Scientist: The starting design is a nanobody against large ribosomal subunit protein eL20 from an unclassified Candidatus Bathyarchaeota archaeon.

Target: MESSGSPSPRGGELSEVKLYRIKGEIRKPQLLEPMRFEKEIPATRLRDALEKIYCDLGSRHRAKRFQIKILEVEEIERGENL

Nanobody: QVQLQESGGGSVQPGGSLTLSCAASGYSLSIYSMGWFRQAPGKENEGVAAILLDGSLTTYADSVKGRFTISRDNAKDTVYLRMNSLKPEDTAIYYCASGNTTLLRRGKWSYWGQGTQVTVSS

Modelled complex:
């Protein structure tokens, strides 16, 4: 099945849910040092993984998007640390 | 068919400047991170710079920080590498790549261009 309107997968195949490791920092004026985060987010597209991160940090930490600095993005596979 | 094509390479004296372009066809660049890699004769492929799909993150190899600037224009499906203060050590074939990563590691990038030669010599 297609998701999010990207170029379609080949007929009969489902778009694969991928795992994205996203590292970054929340930077607020009152913090002595930035608050680091690292999250692994399942999504079919990178854009969707980033939106999930912004929504989660906005909810959990009341972080505005300009306070969130993405420092690293990586698509990972099961067993990548073997 | 996804295709990436680099342009803007050439020869320049040390201290000079060049701007590389990478144009995409067959897909929209706005859904991928973009990167530049280079390979000099006798050396391994080296990540130079990367830019996140929305431009909000840029990453540079230490050897090019402050001299090179990666940027993207998603409306034109093009990514750029502006290279200033060029050194002989920057001589290489430069490759454009797209992927779902911002790591400057070759193995994480999915689509690659054909390369454009940059030569910096007296």

How does it sit?

Colleague: All structures and binding effects here are computed, not measured. Numbering is sequential along each chain. The nanobody's CDR3 follows the target strand from Glu72 to Glu75, with Thr102 pairing backbones with Val73. In CDR2, Leu52, Leu53 and Leu57 cover target Leu46, Arg47, Leu50, Ile70, Leu71 and Val73.

Scientist: Each round changes the template, the best nanobody so far. Does Ser30→Asn + Ser33→Ala + Thr101→Arg favour or disfavour binding?

Colleague: It strongly disfavours predicted binding, and no reliable pose emerges. The CDR1 serines only grazed target Arg47 and Leu46, while Thr101 hydrogen-bonded to Val73's backbone. No substitution can be singled out.

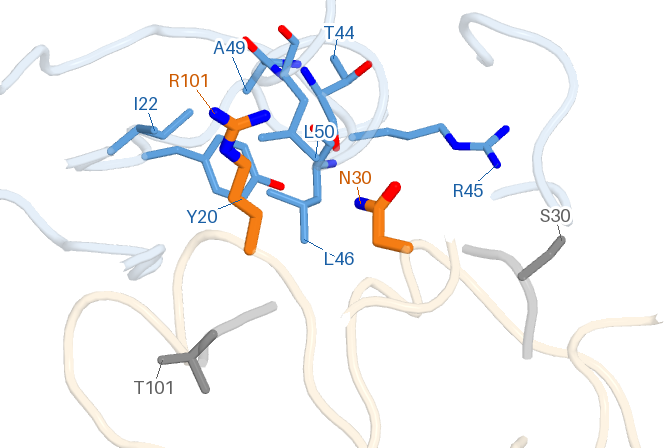
Thr101→Arg and Ser30→Asn on the template's pose near target Tyr20, Arg45 and Leu46, with old side chains gray, new ones orange and target residues blue. In every panel, a dashed line is a polar contact in that particular model; the text goes by what most predictions agree on, which may be fewer bonds.

Scientist: How does Leu53→Lys + Thr101→Glu + Leu103→Tyr affect affinity?

Colleague: Predicted affinity falls sharply, with no dependable placement. Leu53 lay against target Arg47 and CDR3's Leu103 against Glu72 and Glu74. Both new charges may face like charges, though their effects are inseparable.

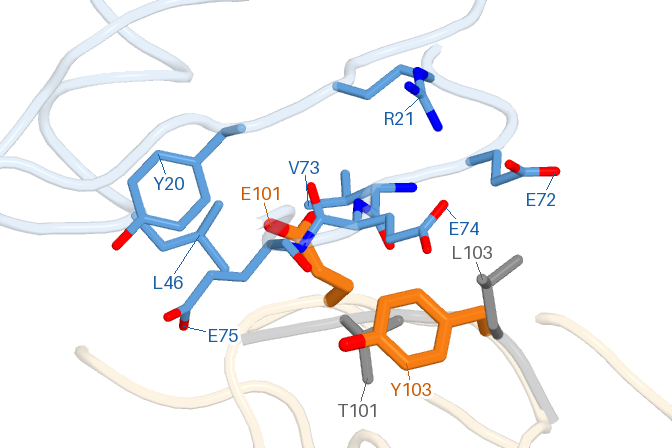
Leu103→Tyr and Thr101→Glu on the template's pose near target Glu72, Val73 and Glu74.

Scientist: Ser30→Asn + Ile31→Thr + Ser33→Gln: tighter, looser or the same?

Colleague: Much looser in the prediction, without a credible pose. These CDR1 residues only brushed target Arg45, Leu46 and Arg47, so their contacts don't explain it.

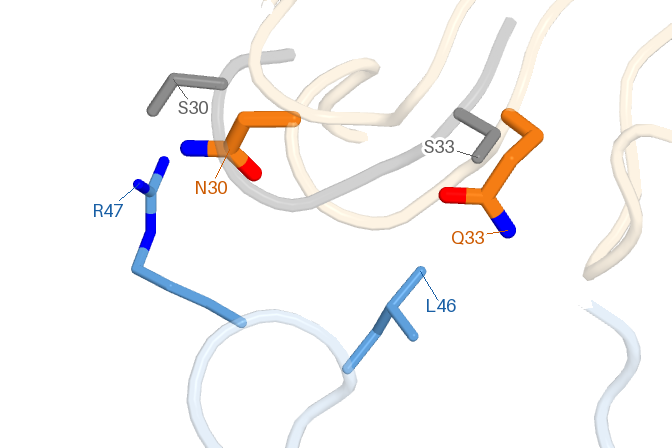
Ser30→Asn and Ser33→Gln beside target Leu46 and Arg47.

Scientist: Does Thr101→Gln alone favour binding?

Colleague: It favours predicted binding and becomes the template. Threonine's hydrogen bond to target Val73 gives way to glutamine resting against Glu74, plausibly through its longer reach. Nanobody Arg106 replaces Lys108 in a salt bridge with Glu74, and Asn100 loses its backbone pairing with Glu75.

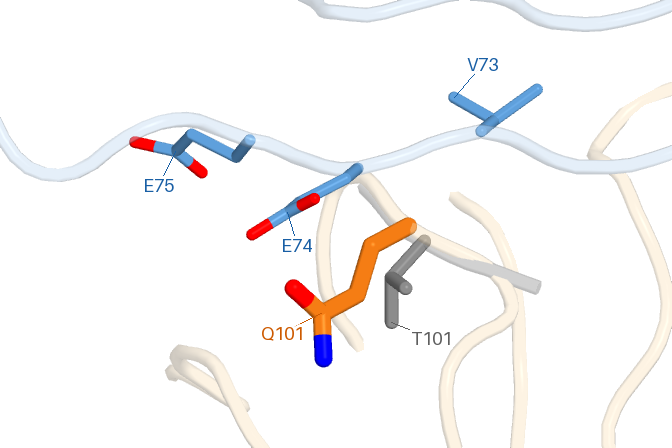
Thr101→Gln beside target Val73, Glu74 and Glu75.

Scientist: What does Ser33→Leu + Asn100→Gly + Thr102→Arg do to affinity?

Colleague: Computed affinity drops steeply, and the pose is uncertain. Asn100 touched target Tyr20 and Leu46 and hydrogen-bonded to Glu75, while Thr102 held Val73's backbone. Disturbing these CDR3 anchors is a plausible cause, though Ser33 changes too.

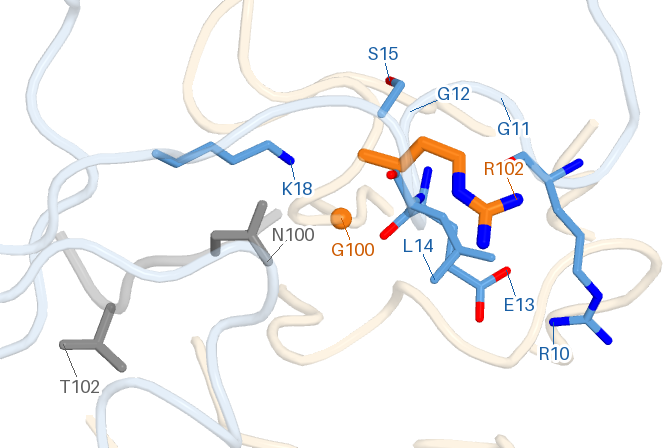
Asn100→Gly and Thr102→Arg on the template's pose, with target Glu13, Leu14 and Lys18.

Scientist: Your verdict on Leu103→Phe?

Colleague: Looser, as modelled. Phenylalanine still lies on target Glu72 and Glu74 and adds a backbone hydrogen bond with Val73. Nanobody Arg106 loses Glu74 while Lys108 gains Glu77. These contacts don't clearly explain the decline.

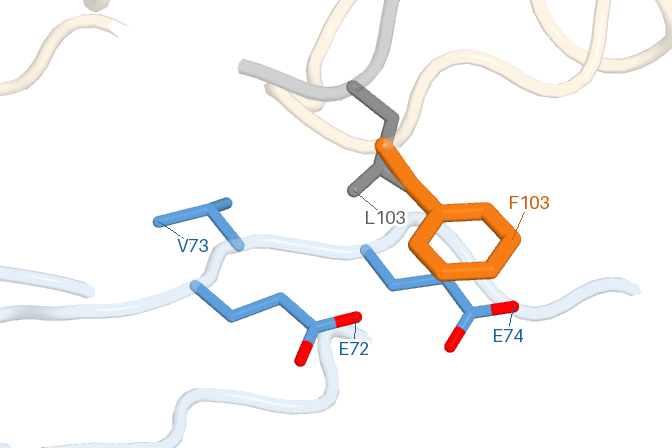
Leu103→Phe beside target Glu72, Val73 and Glu74.

Scientist: Does Leu53→Lys by itself help or hinder binding?

Colleague: It greatly hinders predicted binding, leaving no trustworthy pose. Leucine nestled against Leu46, Arg47 and Leu50 on the target's helix. Lysine probably suits neither the nonpolar leucines nor the positive arginine.

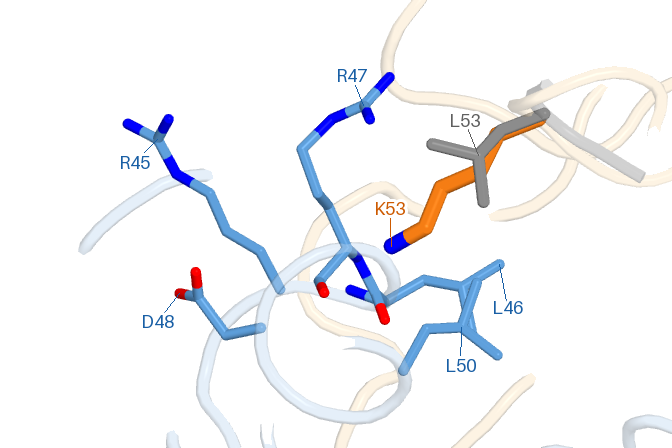
Leu53→Lys on the template's pose near target Leu46, Arg47 and Leu50.

Scientist: How does affinity respond to Asn100→Tyr?

Colleague: Predicted affinity decreases. Tyrosine touches target Glu75 but gives up asparagine's hydrogen bond there and its contacts with Tyr20 and Leu46. Nanobody Leu53 and Arg106 also lose contacts, although Lys108 reaches Glu75's backbone. A compact polar side chain seems to fit better.

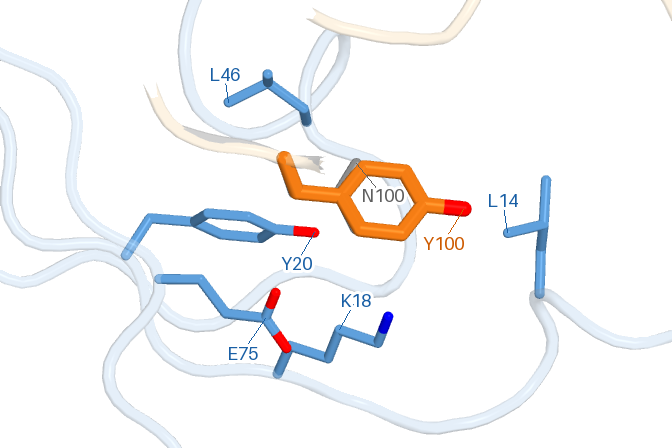
Asn100→Tyr near target Tyr20, Leu46 and Glu75.

Scientist: Is Ser28→Asp tighter, looser or the same?

Colleague: About the same in the prediction, so the template stays. Neither side chain at this CDR1 position makes lasting contact. Nanobody Lys108 gains a salt bridge with target Glu77 as Arg106 loses its own with Glu74.

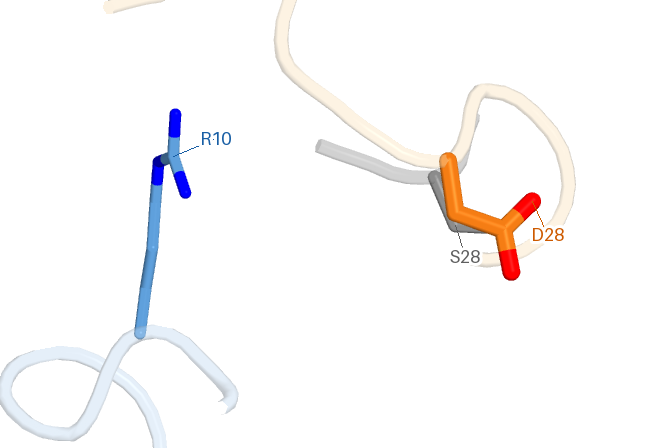
Ser28→Asp with target Arg10.

Scientist: Does Gly26→Met + Leu53→Ala + Leu57→Phe favour or disfavour binding?

Colleague: It heavily disfavours computed binding, with no settled pose. Gly26 had no stable contact, but Leu53 covered the target's helix and Leu57 covered Ile70 and Leu71. Altering both leucines may undo CDR2's fit, though no substitution is isolated.

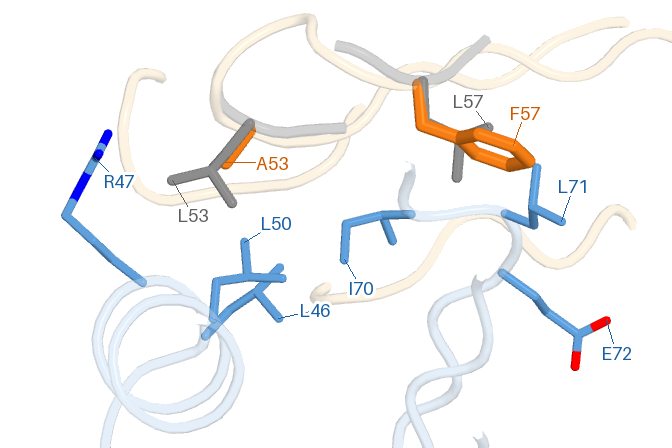
Leu57→Phe and Leu53→Ala on the template's pose near target Leu46, Leu50, Ile70 and Leu71.

Scientist: What is the effect of Ser30→Asp + Leu57→Val + Asn100→Phe on affinity?

Colleague: Expected affinity decreases. Residue 30 keeps the template's backbone hydrogen bond to target Arg47. The shorter valine loses Leu71, phenylalanine loses Tyr20 and the Glu75 hydrogen bond, and nanobody Leu53 leaves Leu50. Any of these losses could contribute.

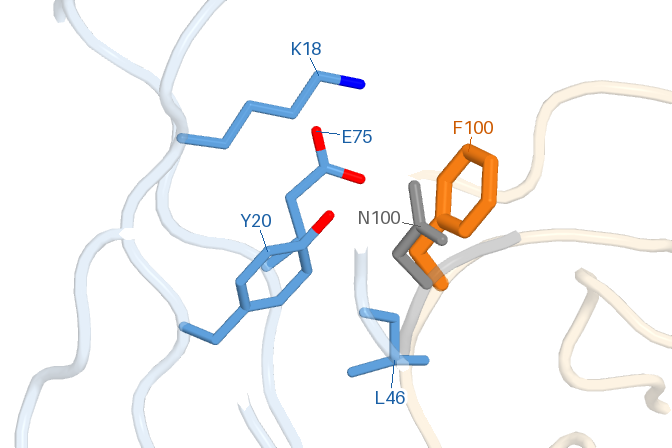
Asn100→Phe near target Tyr20, Leu46 and Glu75.

Scientist: And the verdict on Leu29→Ser?

Colleague: Predicted to be looser. Leucine had no persistent target contact and serine merely skims Arg45, yet the pose moves. Nanobody Tyr32 meets target Leu46 and Arg47, displacing Leu53, and Leu52 loses Leu50. Leu29 may support CDR1's shape from within.

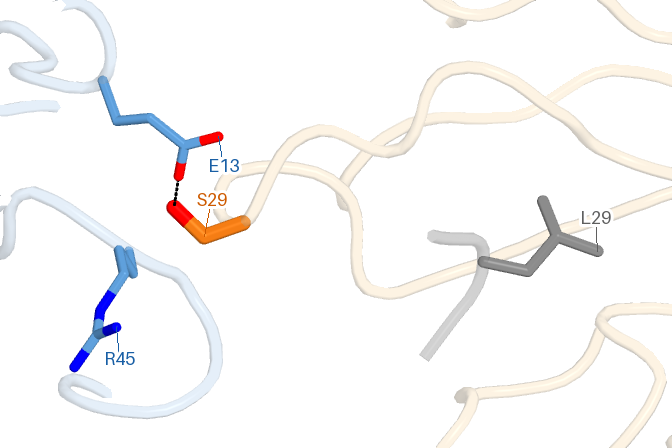
Leu29→Ser near target Glu13 and Arg45, with the old nanobody laid onto the new pose.

Scientist: Is Gln101→Ala favourable for binding?

Colleague: It strongly disfavours modelled binding. Glutamine lay against target Glu74, whereas alanine hardly reaches it or Val73. The pose shifts, and nanobody Lys108's new contacts with Glu75 and Glu77 apparently cannot compensate.

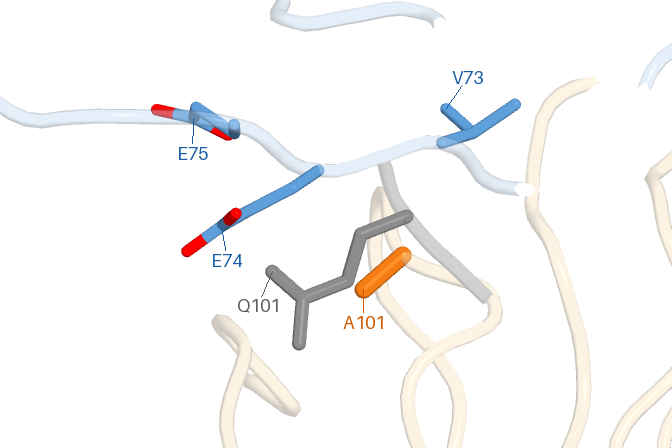
Gln101→Ala beside target Val73, Glu74 and Glu75.

Scientist: How does Leu57→Tyr change affinity?

Colleague: Predicted affinity decreases. Tyrosine retains target Ile70 and Leu71 and adds a hydrogen bond to Leu71's backbone, while nanobody Leu52 gains Ile70. The contacts offer no explanation; having more of them is not enough.

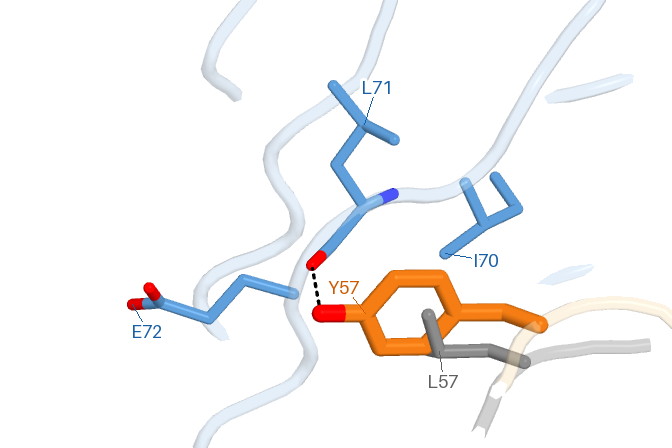
Leu57→Tyr beside target Ile70, Leu71 and Glu72.

Scientist: Tighter, looser or the same with Leu53→Asn?

Colleague: Looser, by the prediction. Asparagine keeps target Leu46 but loses Arg47 and Leu50. Together with the lysine result, this suggests the helix prefers nonpolar cover.

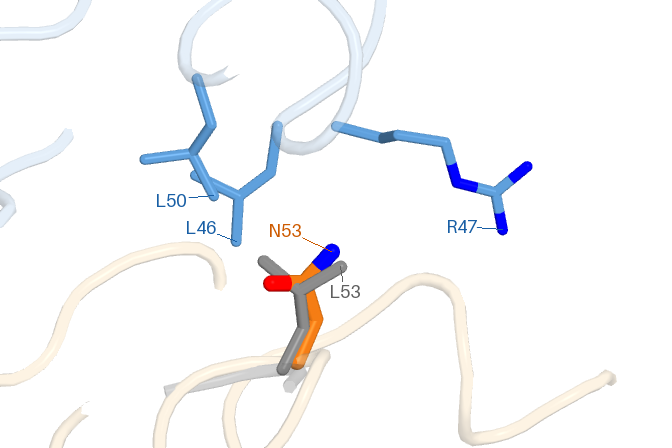
Leu53→Asn beside target Leu46, Arg47 and Leu50.

Scientist: Does Ile31→Asp favour or disfavour binding?

Colleague: It favours predicted binding and joins Gln101 in the template. Isoleucine made no consistent contact there, whereas aspartate forms a salt bridge with target Arg47, the likely source of the gain. In CDR3, Arg105 replaces Arg106 at Glu74, and Lys108 pairs with Glu77.

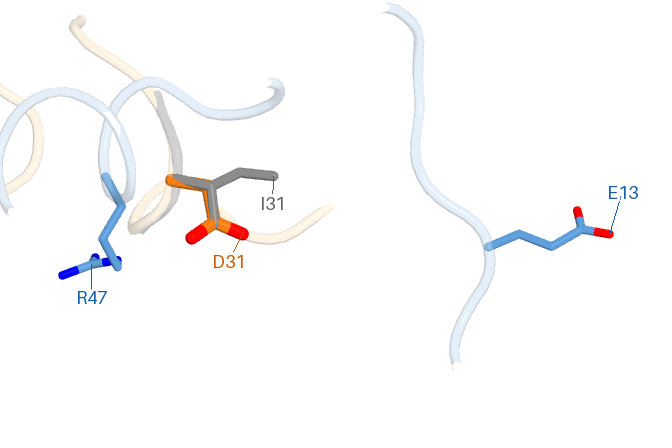
Ile31→Asp with target Glu13 and Arg47.

Scientist: What happens to affinity with Ser56→Thr + Leu103→Ile + Tyr111→Ile?

Colleague: Computed affinity increases, and all three carry forward. Residue 56 keeps its backbone hydrogen bond to target Lys69, residue 103 stays on Glu72 and Glu74, and residue 111 still lacks regular contact. Nanobody Gln101 gains a hydrogen bond to Glu75's backbone, which may help, but no single substitution can take credit.

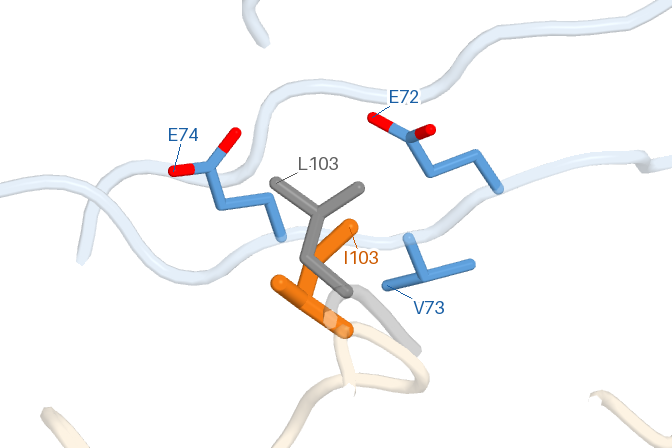
Leu103→Ile beside target Glu72, Val73 and Glu74.

Scientist: What is your verdict on Asn100→Gln + Gln101→Thr + Ile103→Leu?

Colleague: Much looser, as predicted. Residue 100 keeps target Tyr20 and Leu46 but loses Glu75. Threonine trades the Glu74 and Glu75 contacts for a hydrogen bond to Val73's backbone, while residue 103 keeps its partners. Nanobody Lys108 also leaves Glu75, so the weakened hold there is a likely cause.

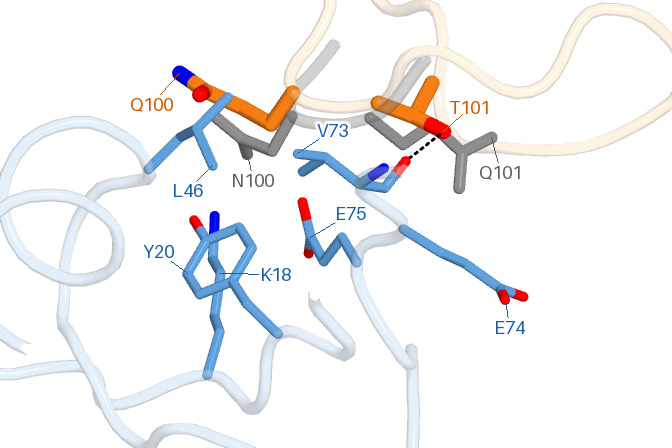
Asn100→Gln and Gln101→Thr near target Tyr20, Val73, Glu74 and Glu75.

Scientist: Which design is best overall?

Colleague: The one carrying Ile31→Asp + Ser56→Thr + Thr101→Gln + Leu103→Ile + Tyr111→Ile. It is predicted to bind far better than the start, with moderate confidence in its interface.

Its sequence: QVQLQESGGGSVQPGGSLTLSCAASGYSLSDYSMGWFRQAPGKENEGVAAILLDGTLTTYADSVKGRFTISRDNAKDTVYLRMNSLKPEDTAIYYCASGNQTILRRGKWSIWGQGTQVTVSS

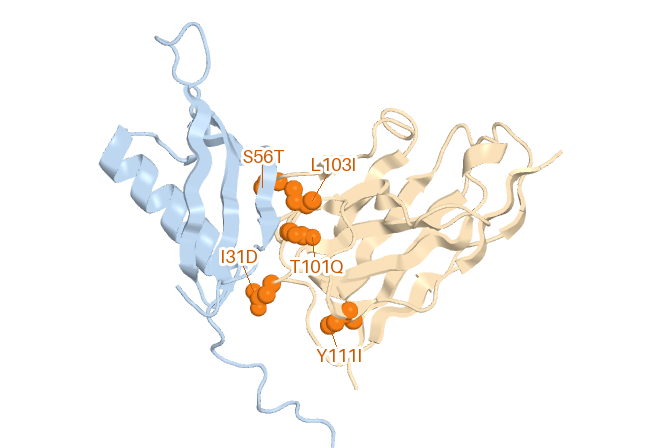
The whole final complex, with the target pale blue, the nanobody pale orange and side chains that differ from the start as orange spheres.

Scientist: So what does this target want from a binder?

Colleague: The predictions favour nonpolar cover from CDR2: Leu52 and Leu53 on the target's helix around Leu50, and Leu57 on Ile70 and Leu71. Along the target's strand, they favour a compact amide at nanobody position 100 and a longer one at 101, both hydrogen-bonding to Glu75, with Thr102 paired to Val73 and an aliphatic side chain at 103. Complementary charges surround these: the nanobody's Asp31 meets Arg47, and its Arg105 and Lys108 meet Glu74 and Glu77.

They disfavour polar or positive residues at 53, aromatic rings at 57, 100 or 103, and shrinking Gln101 or Leu29.